Antibody mutations against a cupin domain protein

A tryptophan near the amino terminus, accompanied by phenylalanines on other strands, gives this site its aromatic character. The target is a cupin domain-containing protein from Actinomycetes, and the binder is an antibody Fv. Every structure and every verdict on binding here comes from computation, not experiment.

Target sequence: MSGLWRIGPEEGAEFPYKPADTDTFHVIEGEAELETPDGEKIEVVAGGIYSFPAGFTATWRTRSPFMKFFVVG

Starting design: VH: EVQLVESGAEVKKPGSSVKVSCKASGYTFKIYDMHWVRQAPGQGLEWMGGIMLMYEYEYYAQKFQGRVTITADESTSTAYMELSSLRSEDTAVYYCARTPSEYYDGMDVWGQGTTVTVSS VL: QSALTQPASVSGSLGQSVTISCTGTSSYIGAGKYVSWYQQHPGKAPNLMIYENKRASGVSNRFSGSKSGNTASLTISGLQAEDEADYYCSSFNWKLGYVFGGGTKLTVL

The predicted pose of the binder on its target:
């Protein structure tokens, strides 16, 4: 399954990120931070390709208008 | 074709609960978010909450926090909304509506609505 | 108590244009925020007309949306009898969720 996923609020979105299936994505626009429960911070930025397995848990914080092309499964 | 089909009308007593179902067909259920919007007789639209199926994340309008529970069953492509501690002002038509994961996109497909009547 | 303010009613004559406004604070309608518009006929579910600055699939090009400052506008040109309906604006905020305006009844004269 694939598609575009977009968030655009100026102050950025913050929500629990817990992919139900492996989420592999290419960041088309913007940047976000993933903070794991133990405090590790992971930057996702435009041009990057990232993959997080099913059951991965972090706080997603979008810092700008954000768009990614994702493949799940 | 893309459809959302809701469960039938309900007549409930004050203090009870109602659970409305919304069966999706014609699209990949998991990659769309589902929302619940109600409309009391002669009134406007009121968002109650939603579920992000890709991330197993639900969130609710503050007004309904603690009274509404939104769930989904991916195996049947069905979303549910349960409203507890019903009062007469909860009499309304309850809609399910989907959005893409893009939150600037609107609710592009709606269910037909479920009438819930709470008789005092 | 809607956070989005719409006029209660507007009217226009067949073939003319009408504009429906939707005003809120910057947390609902401001830079980086987009407004959706829904049409609702009596006894029917709402129908998405406009999201961001785009028309929904199958919606006539007589419908267009715009935004300036904290005010979004839906413009309907070439009014037809079937355009008589209730119209709602809506926006999204990550801390507050979705909000709908109070609705505007459009009467076609």
């Amino acid at each position: 399954m694939s598609g575009l996923w977009r968030i655009g609020p100026e102050e950025g979105a913050e929500f629990p990120y817990k992919p139900a299936d492996t989420d592999t994505f290419h960041v088309i626009e913007g940047e976000a931070e993933l903070e794991t429960p133990d405090g590790e911070k992971i930057e996702v930025v435009a041009g990057g390709i990232y993959s997080f397995p099913a059951g991965f848990t972090a706080t997603w914080r979008t810092r700008s208008p954000f768009m990614k092309f994702f493949v799940v499964g | 074709e893309v459809q959302l089909v809701e469960s039938g009308a309900e007549v409930k007593k004050p203090g009870s609960s109602v659970k409305v179902s919304c069966k999706a067909s014609g699209y990949t259920f998991k990659i769309y978010d589902m929302h619940w919007v109600r409309q009391a007789p002669g009134q406007g639209l009121e968002w109650m909450g939603g579920i992000m199926l890709m991330y197993e994340y639900e969130y609710y309008a503050q007004k309904f926090q603690g009274r509404v529970t939104i769930t989904a069953d991916e195996s049947t492509s069905t979303a549910y909304m349960e409203l507890s501690s019903l009062r007469s002002e909860d009499t309304a038509v309850y809609y399910c509506a989907r959005t893409p994961s893009e939150y600037y996109d609107g609710m592009d497909v709606w269910g037909q609505g479920t009438t819930v009547t709470v008789s005092s | 108590q809607s956070a989005l303010t719409q006029p209660a009613s507007v009217s226009g004559s067949l073939g003319q244009s009408v504009t429906i406004s939707c005003t809120g604070t910057s947390s609902y309608i401001g830079a980086g925020k987009y407004v959706s518009w829904y049409q609702q006929h009596p006894g029917k579910a709402p129908n998405l007309m406009i999201y961001e600055n785009k028309r929904a699939s199958g919606v006539s090009n007589r419908f267009s949306g715009s935004k300036s400052g904290n005010t979004a506008s839906l413009t309907i040109s070439g009014l037809q009898a079937e355009d008589e309906a209730d119209y709602y604006c809506s926006s999204f905020n990550w801390k507050l969720g979705y909000v709908f305006g109070g609705g505007t009844k459009l009467t076609v004269l």

Numbering runs sequentially along each chain. Antibody residues are marked heavy or light, and all others belong to the target. Each candidate is made from, and compared with, the incumbent, the best design so far.

1. Is the starting design improved by heavy Glu102→Lys with light Gly32→Val? Result: It appears not; predicted binding worsens. Heavy Glu102, in CDR-H3, rests against target Leu4, while light Gly32, in CDR-L1, grazes the target loop from Gly8 to Glu10. The candidate cannot be placed reliably on the target, so charge reversal and crowding by valine both remain possible causes.

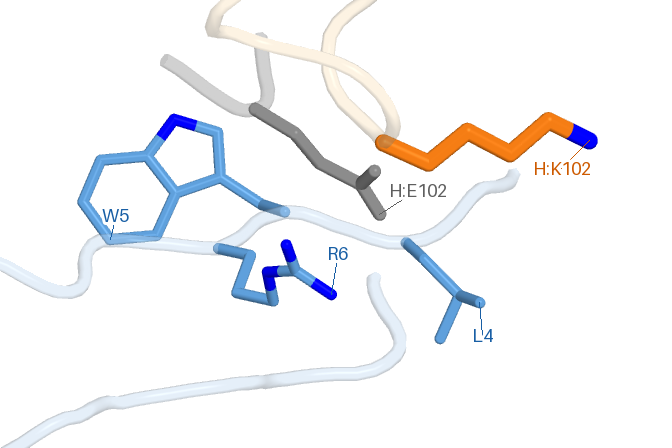
Heavy Glu102→Lys is laid onto the incumbent's pose near target Leu4, Trp5 and Arg6, with the old side chain gray, the new one orange and the target blue. Throughout, dashed lines are the polar contacts of just the one model drawn; only those that persist from model to model count as bonds in the text.

2. Does light Ala31→Gly gain or lose affinity? Result: Neither; predicted affinity is about the same, and the incumbent stays. This CDR-L1 residue trades a glancing contact with target Glu10 for one with Pro9, while heavy Tyr104 loses its packing against Pro9. The methyl group seems to matter little.

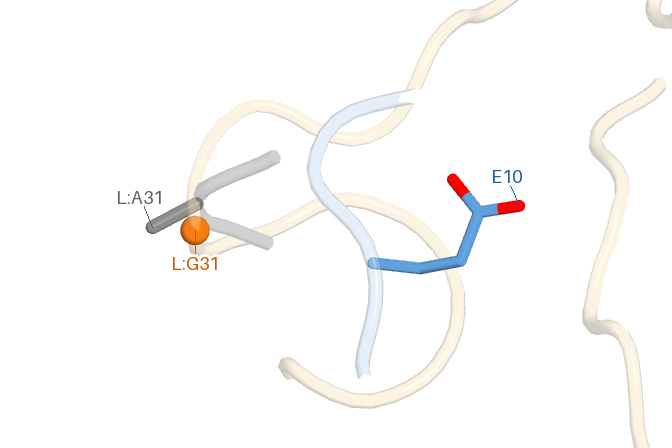
Light Ala31→Gly is shown beside target Glu10.

3. Would light Ala31→Asn with light Trp94→Met count as affinity maturation? Result: No, predicted affinity erodes sharply. Light Trp94, in CDR-L3, spreads across target Ile7, Pro9, Ala13 and Phe15. A slender methionine probably cannot cover that surface, but the candidate has no trustworthy structure, and the asparagine may share the blame.

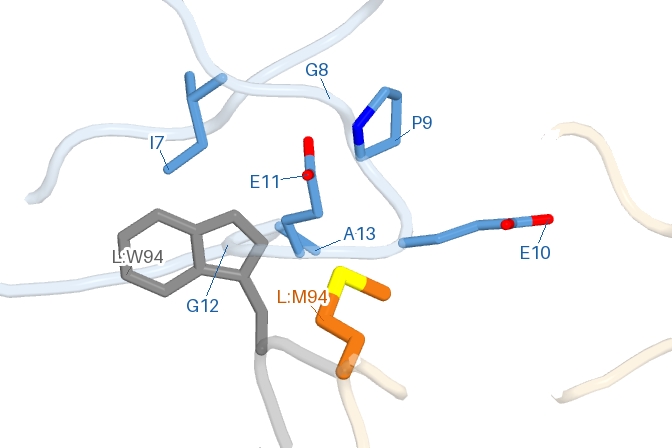
Light Trp94→Met is shown with the target stretch from Ile7 to Ala13.

4. Would we regret ordering heavy Tyr57→Val with heavy Tyr104→His? Result: Probably; computed binding gets worse. Heavy Tyr57, in CDR-H2, lies against target Phe15 and Pro16. Heavy Tyr104, in CDR-H3, runs along Arg6 to Pro9 and hydrogen-bonds to the Gly8 backbone. Either shorter replacement could fall short of its partners, though the new contacts are uncertain.

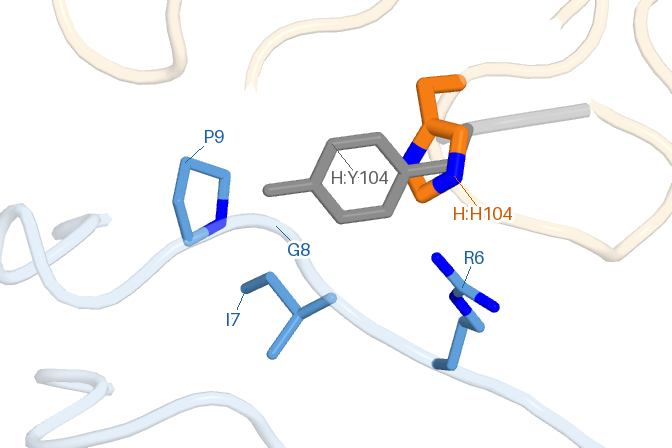
Heavy Tyr104→His is shown with target Arg6, Ile7, Gly8 and Pro9.

5. Do heavy Tyr57→Gly and heavy Tyr103→Ile improve the binder? Result: It appears not; predicted binding is far worse. No dependable complex emerges. Glycine removes the ring that meets target Phe15 and Pro16, whereas heavy Tyr103, in CDR-H3, only brushes Arg6. That makes the glycine the likelier cause, without proving it.

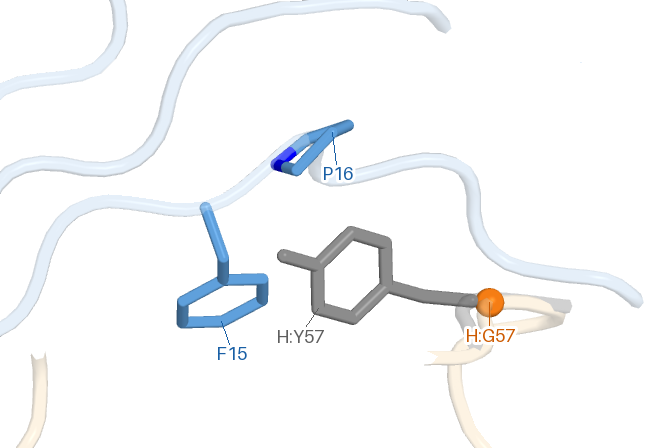
Heavy Tyr57→Gly is laid onto the incumbent's pose beside target Phe15 and Pro16.

6. Is affinity gained or lost with heavy Glu56→Asp and heavy Ser101→Pro? Result: The prediction is a gain, and this candidate becomes the incumbent. In CDR-H2, the shorter aspartate gives up a salt bridge to target Lys18 and contact with Ala20. In CDR-H3, proline keeps serine's contact with Trp5, reaches Phe70 and adds a main-chain hydrogen bond with Arg6. Its nonpolar ring plausibly suits these aromatics and steadies the loop, although the pair does not isolate its contribution.

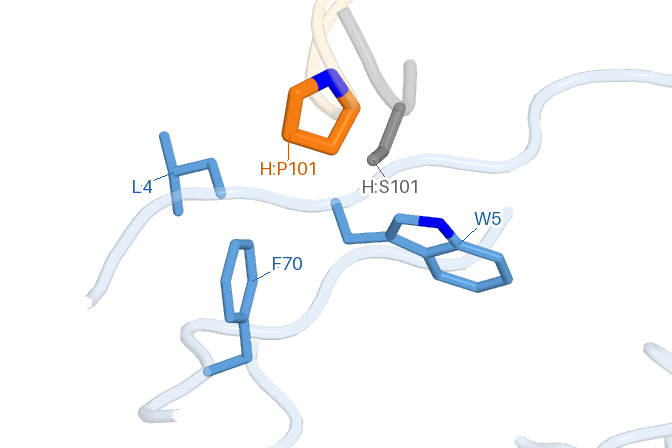
Heavy Ser101→Pro is shown with target Leu4, Trp5 and Phe70.

7. Is light Tyr98→Leu an affinity-maturing mutation? Result: Yes, modelled affinity rises, and the leucine is carried forward. Neither residue at this CDR-L3 position makes steady contact with the target. The only new feature is light Lys54 approaching target Arg6, and like charges should repel, so the contacts do not explain the gain.

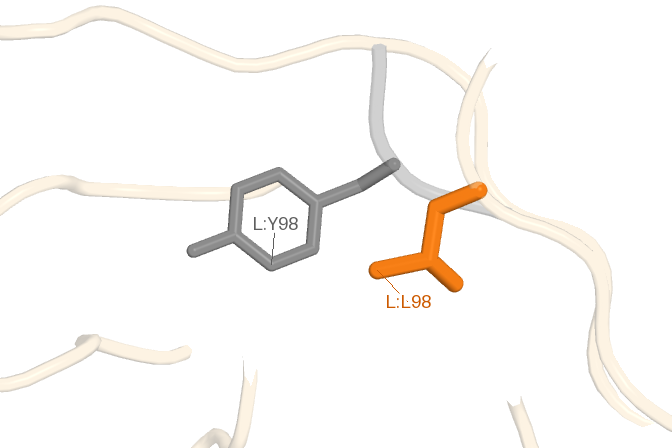
Light Tyr98→Leu is shown with no target residue close enough to draw.

8. Would we be sorry to order heavy Met52→Phe with heavy Pro101→Phe? Result: Probably; predicted binding gets much worse. Heavy Met52, in CDR-H2, sits against target Phe15, while heavy Pro101 meets Trp5 and bonds to the Arg6 backbone. The candidate finds no convincing placement. Even an aromatic patch may lack room for more rings, though we cannot tell which phenylalanine is responsible.

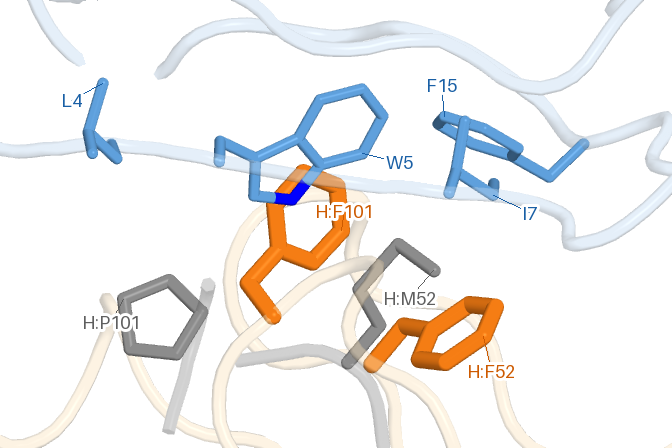
Heavy Pro101→Phe and heavy Met52→Phe are laid onto the incumbent's pose near target Leu4, Trp5, Ile7 and Phe15.

9. Is the binder improved by heavy Tyr57→Leu alone? Result: It appears not; computed binding falls steeply. This time the loss belongs to one position. Leucine is hydrophobic, but it lacks the flat face that tyrosine offers target Phe15 and Pro16. Without a reliable new structure, a need for that ring is an inference, but it also fits the valine and glycine candidates.

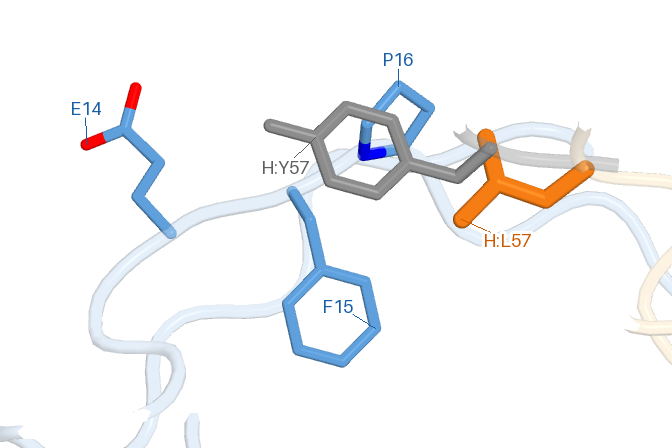
Heavy Tyr57→Leu is shown with target Glu14, Phe15 and Pro16.

10. Does the candidate with heavy Lys30→Leu and heavy Tyr104→Met gain or lose affinity? Result: It loses predicted affinity. In CDR-H1, lysine's salt bridge to target Asp21 and contact with Met1 give way to leucine against Ala20. Methionine merely skims Arg6, where tyrosine makes a hydrogen bond and covers the stretch through Pro9. Heavy Met54 gains a backbone bond with Ala20 and contact with Val72, apparently too little to compensate.

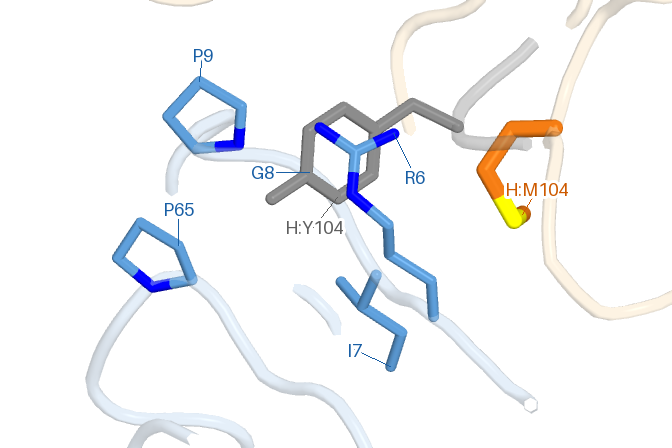
Heavy Tyr104→Met is shown with target Arg6 to Pro9 and Pro65.

11. Would heavy Tyr103→Phe with light Tyr34→Asn mature affinity? Result: No, it erodes modelled affinity. The phenylalanine keeps tyrosine's faint contact with target Arg6, but the smaller asparagine, in CDR-L1, lets go of Pro9. Heavy Tyr55 also loses contact with Pro19, and heavy Glu102 its backbone hydrogen bond to Arg6. Uncovering Pro9 is one reasonable explanation, but either mutation could contribute.

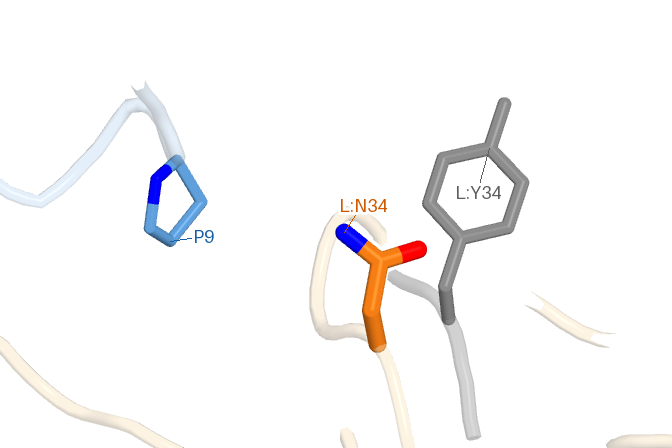
Light Tyr34→Asn is shown beside target Pro9.

12. Is heavy Thr28→Pro with heavy Asp56→Glu an order we would regret? Result: No, predicted binding improves, and both mutations enter the incumbent. Proline, in CDR-H1, touches target Met1 as threonine does. Glutamate, the starting residue, is one carbon longer than aspartate and recovers the Lys18 salt bridge and Ala20 contact. Elsewhere, heavy Met54 gains a backbone bond with Ala20, heavy Tyr55 loses Pro19 and a hydrogen bond to Asp23, and heavy Glu74 nears the like-charged Asp21. Longer reach, a stiffer loop or both may account for the gain.

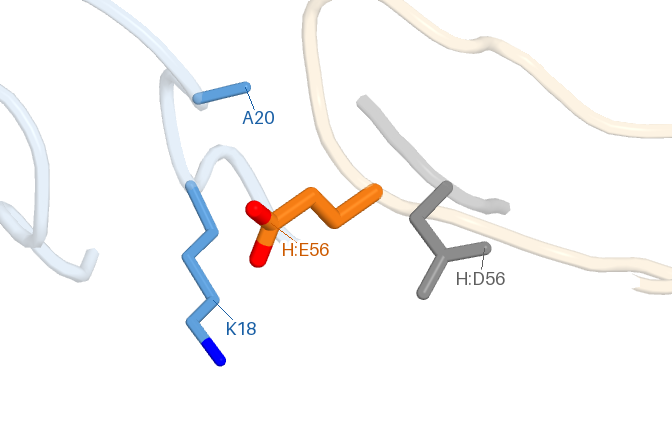
Heavy Asp56→Glu is shown with target Lys18 and Ala20.

13. Do heavy Met54→Phe and heavy Tyr104→Trp make a better binder? Result: It appears not; expected binding is far weaker. In CDR-H2, phenylalanine keeps the backbone bond with target Ala20 but leaves Trp5 and Phe70 for Pro19 to Asp21, Asp23 and Val72. Tryptophan trades tyrosine's packing along Arg6 to Gly8 for Trp5 and a hydrogen bond to the Arg6 backbone. Heavy Glu56 loses Lys18 and Ala20, and heavy Lys30 loses Met1, suggesting that the added bulk displaces a better fit.

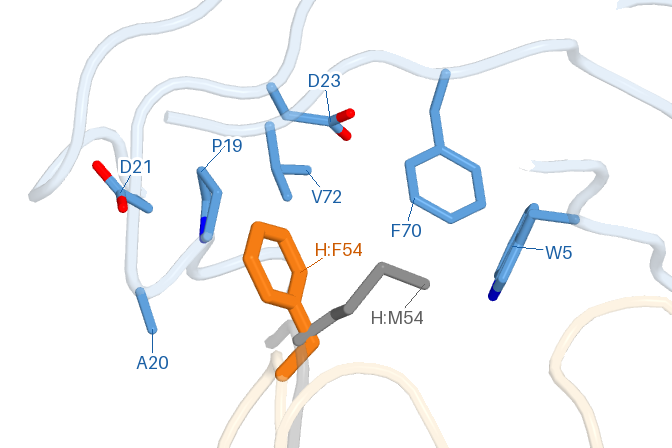
Heavy Met54→Phe is shown with target Trp5, Pro19 to Asp21, Asp23, Phe70 and Val72.

14. Does affinity rise or fall with heavy Pro28→Glu and heavy Met54→Trp? Result: It is predicted to fall a long way. The incumbent sets the proline against target Met1 and the flexible methionine against Trp5 and Phe70, while the candidate's arrangement is unresolved. Crowding by a large ring would fit the previous candidate too, but both carry a second mutation.

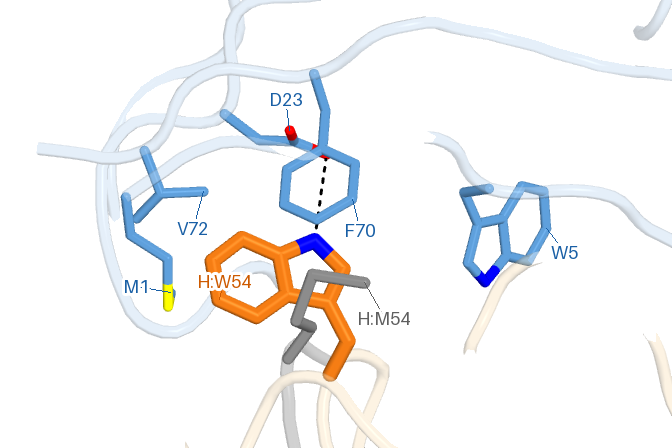
Heavy Met54→Trp is shown with target Met1, Trp5, Asp23, Phe70 and Val72.

15. Would we call heavy Pro101→Ala affinity-maturing? Result: No, computed affinity drops severely. Alanine retains the contact with target Trp5 and the backbone bond with Arg6, but misses Phe70. Heavy Tyr55 gains a hydrogen bond to Asp23 and light Lys54 moves clear of Arg6, without rescuing the candidate. Proline's value therefore seems to lie in its ring, through packing, backbone restraint or both.

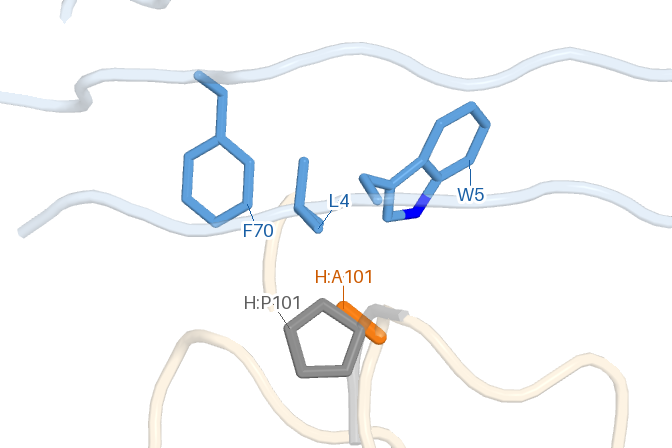
Heavy Pro101→Ala is shown with target Leu4, Trp5 and Phe70.

The best design overall is candidate 12, which has a confidently modelled interface and is predicted to bind far better than the start. It differs from the start by heavy Thr28→Pro, heavy Ser101→Pro and light Tyr98→Leu.

Final design: VH: EVQLVESGAEVKKPGSSVKVSCKASGYPFKIYDMHWVRQAPGQGLEWMGGIMLMYEYEYYAQKFQGRVTITADESTSTAYMELSSLRSEDTAVYYCARTPPEYYDGMDVWGQGTTVTVSS VL: QSALTQPASVSGSLGQSVTISCTGTSSYIGAGKYVSWYQQHPGKAPNLMIYENKRASGVSNRFSGSKSGNTASLTISGLQAEDEADYYCSSFNWKLGLVFGGGTKLTVL

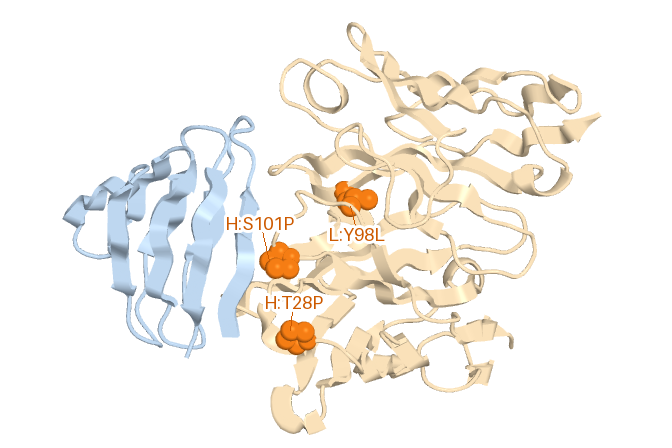
The whole final complex is shown with the target pale blue, the binder pale orange and the side chains that differ from the start as orange spheres.

What, then, does this target want? The predictions most clearly favor a proline at heavy 101, against target Trp5 and Phe70, and a tyrosine's flat ring at heavy 57, against Phe15 and Pro16. They also favor leucine over tyrosine at light 98, for reasons the contacts leave open.

With less certainty, because the mutations come in pairs, they favor flexible methionines at heavy 52 and 54 on the aromatic patch, and heavy Tyr104 and light Trp94 on the stretch around target Ile7. At the rim, they lean toward long charged side chains, with heavy Lys30 reaching target Asp21 and heavy Glu56 reaching Lys18. They argue against shrinking the contacting aromatics, placing bulky rings at heavy 52, 54 or 101, and possibly reversing the charge at heavy 102.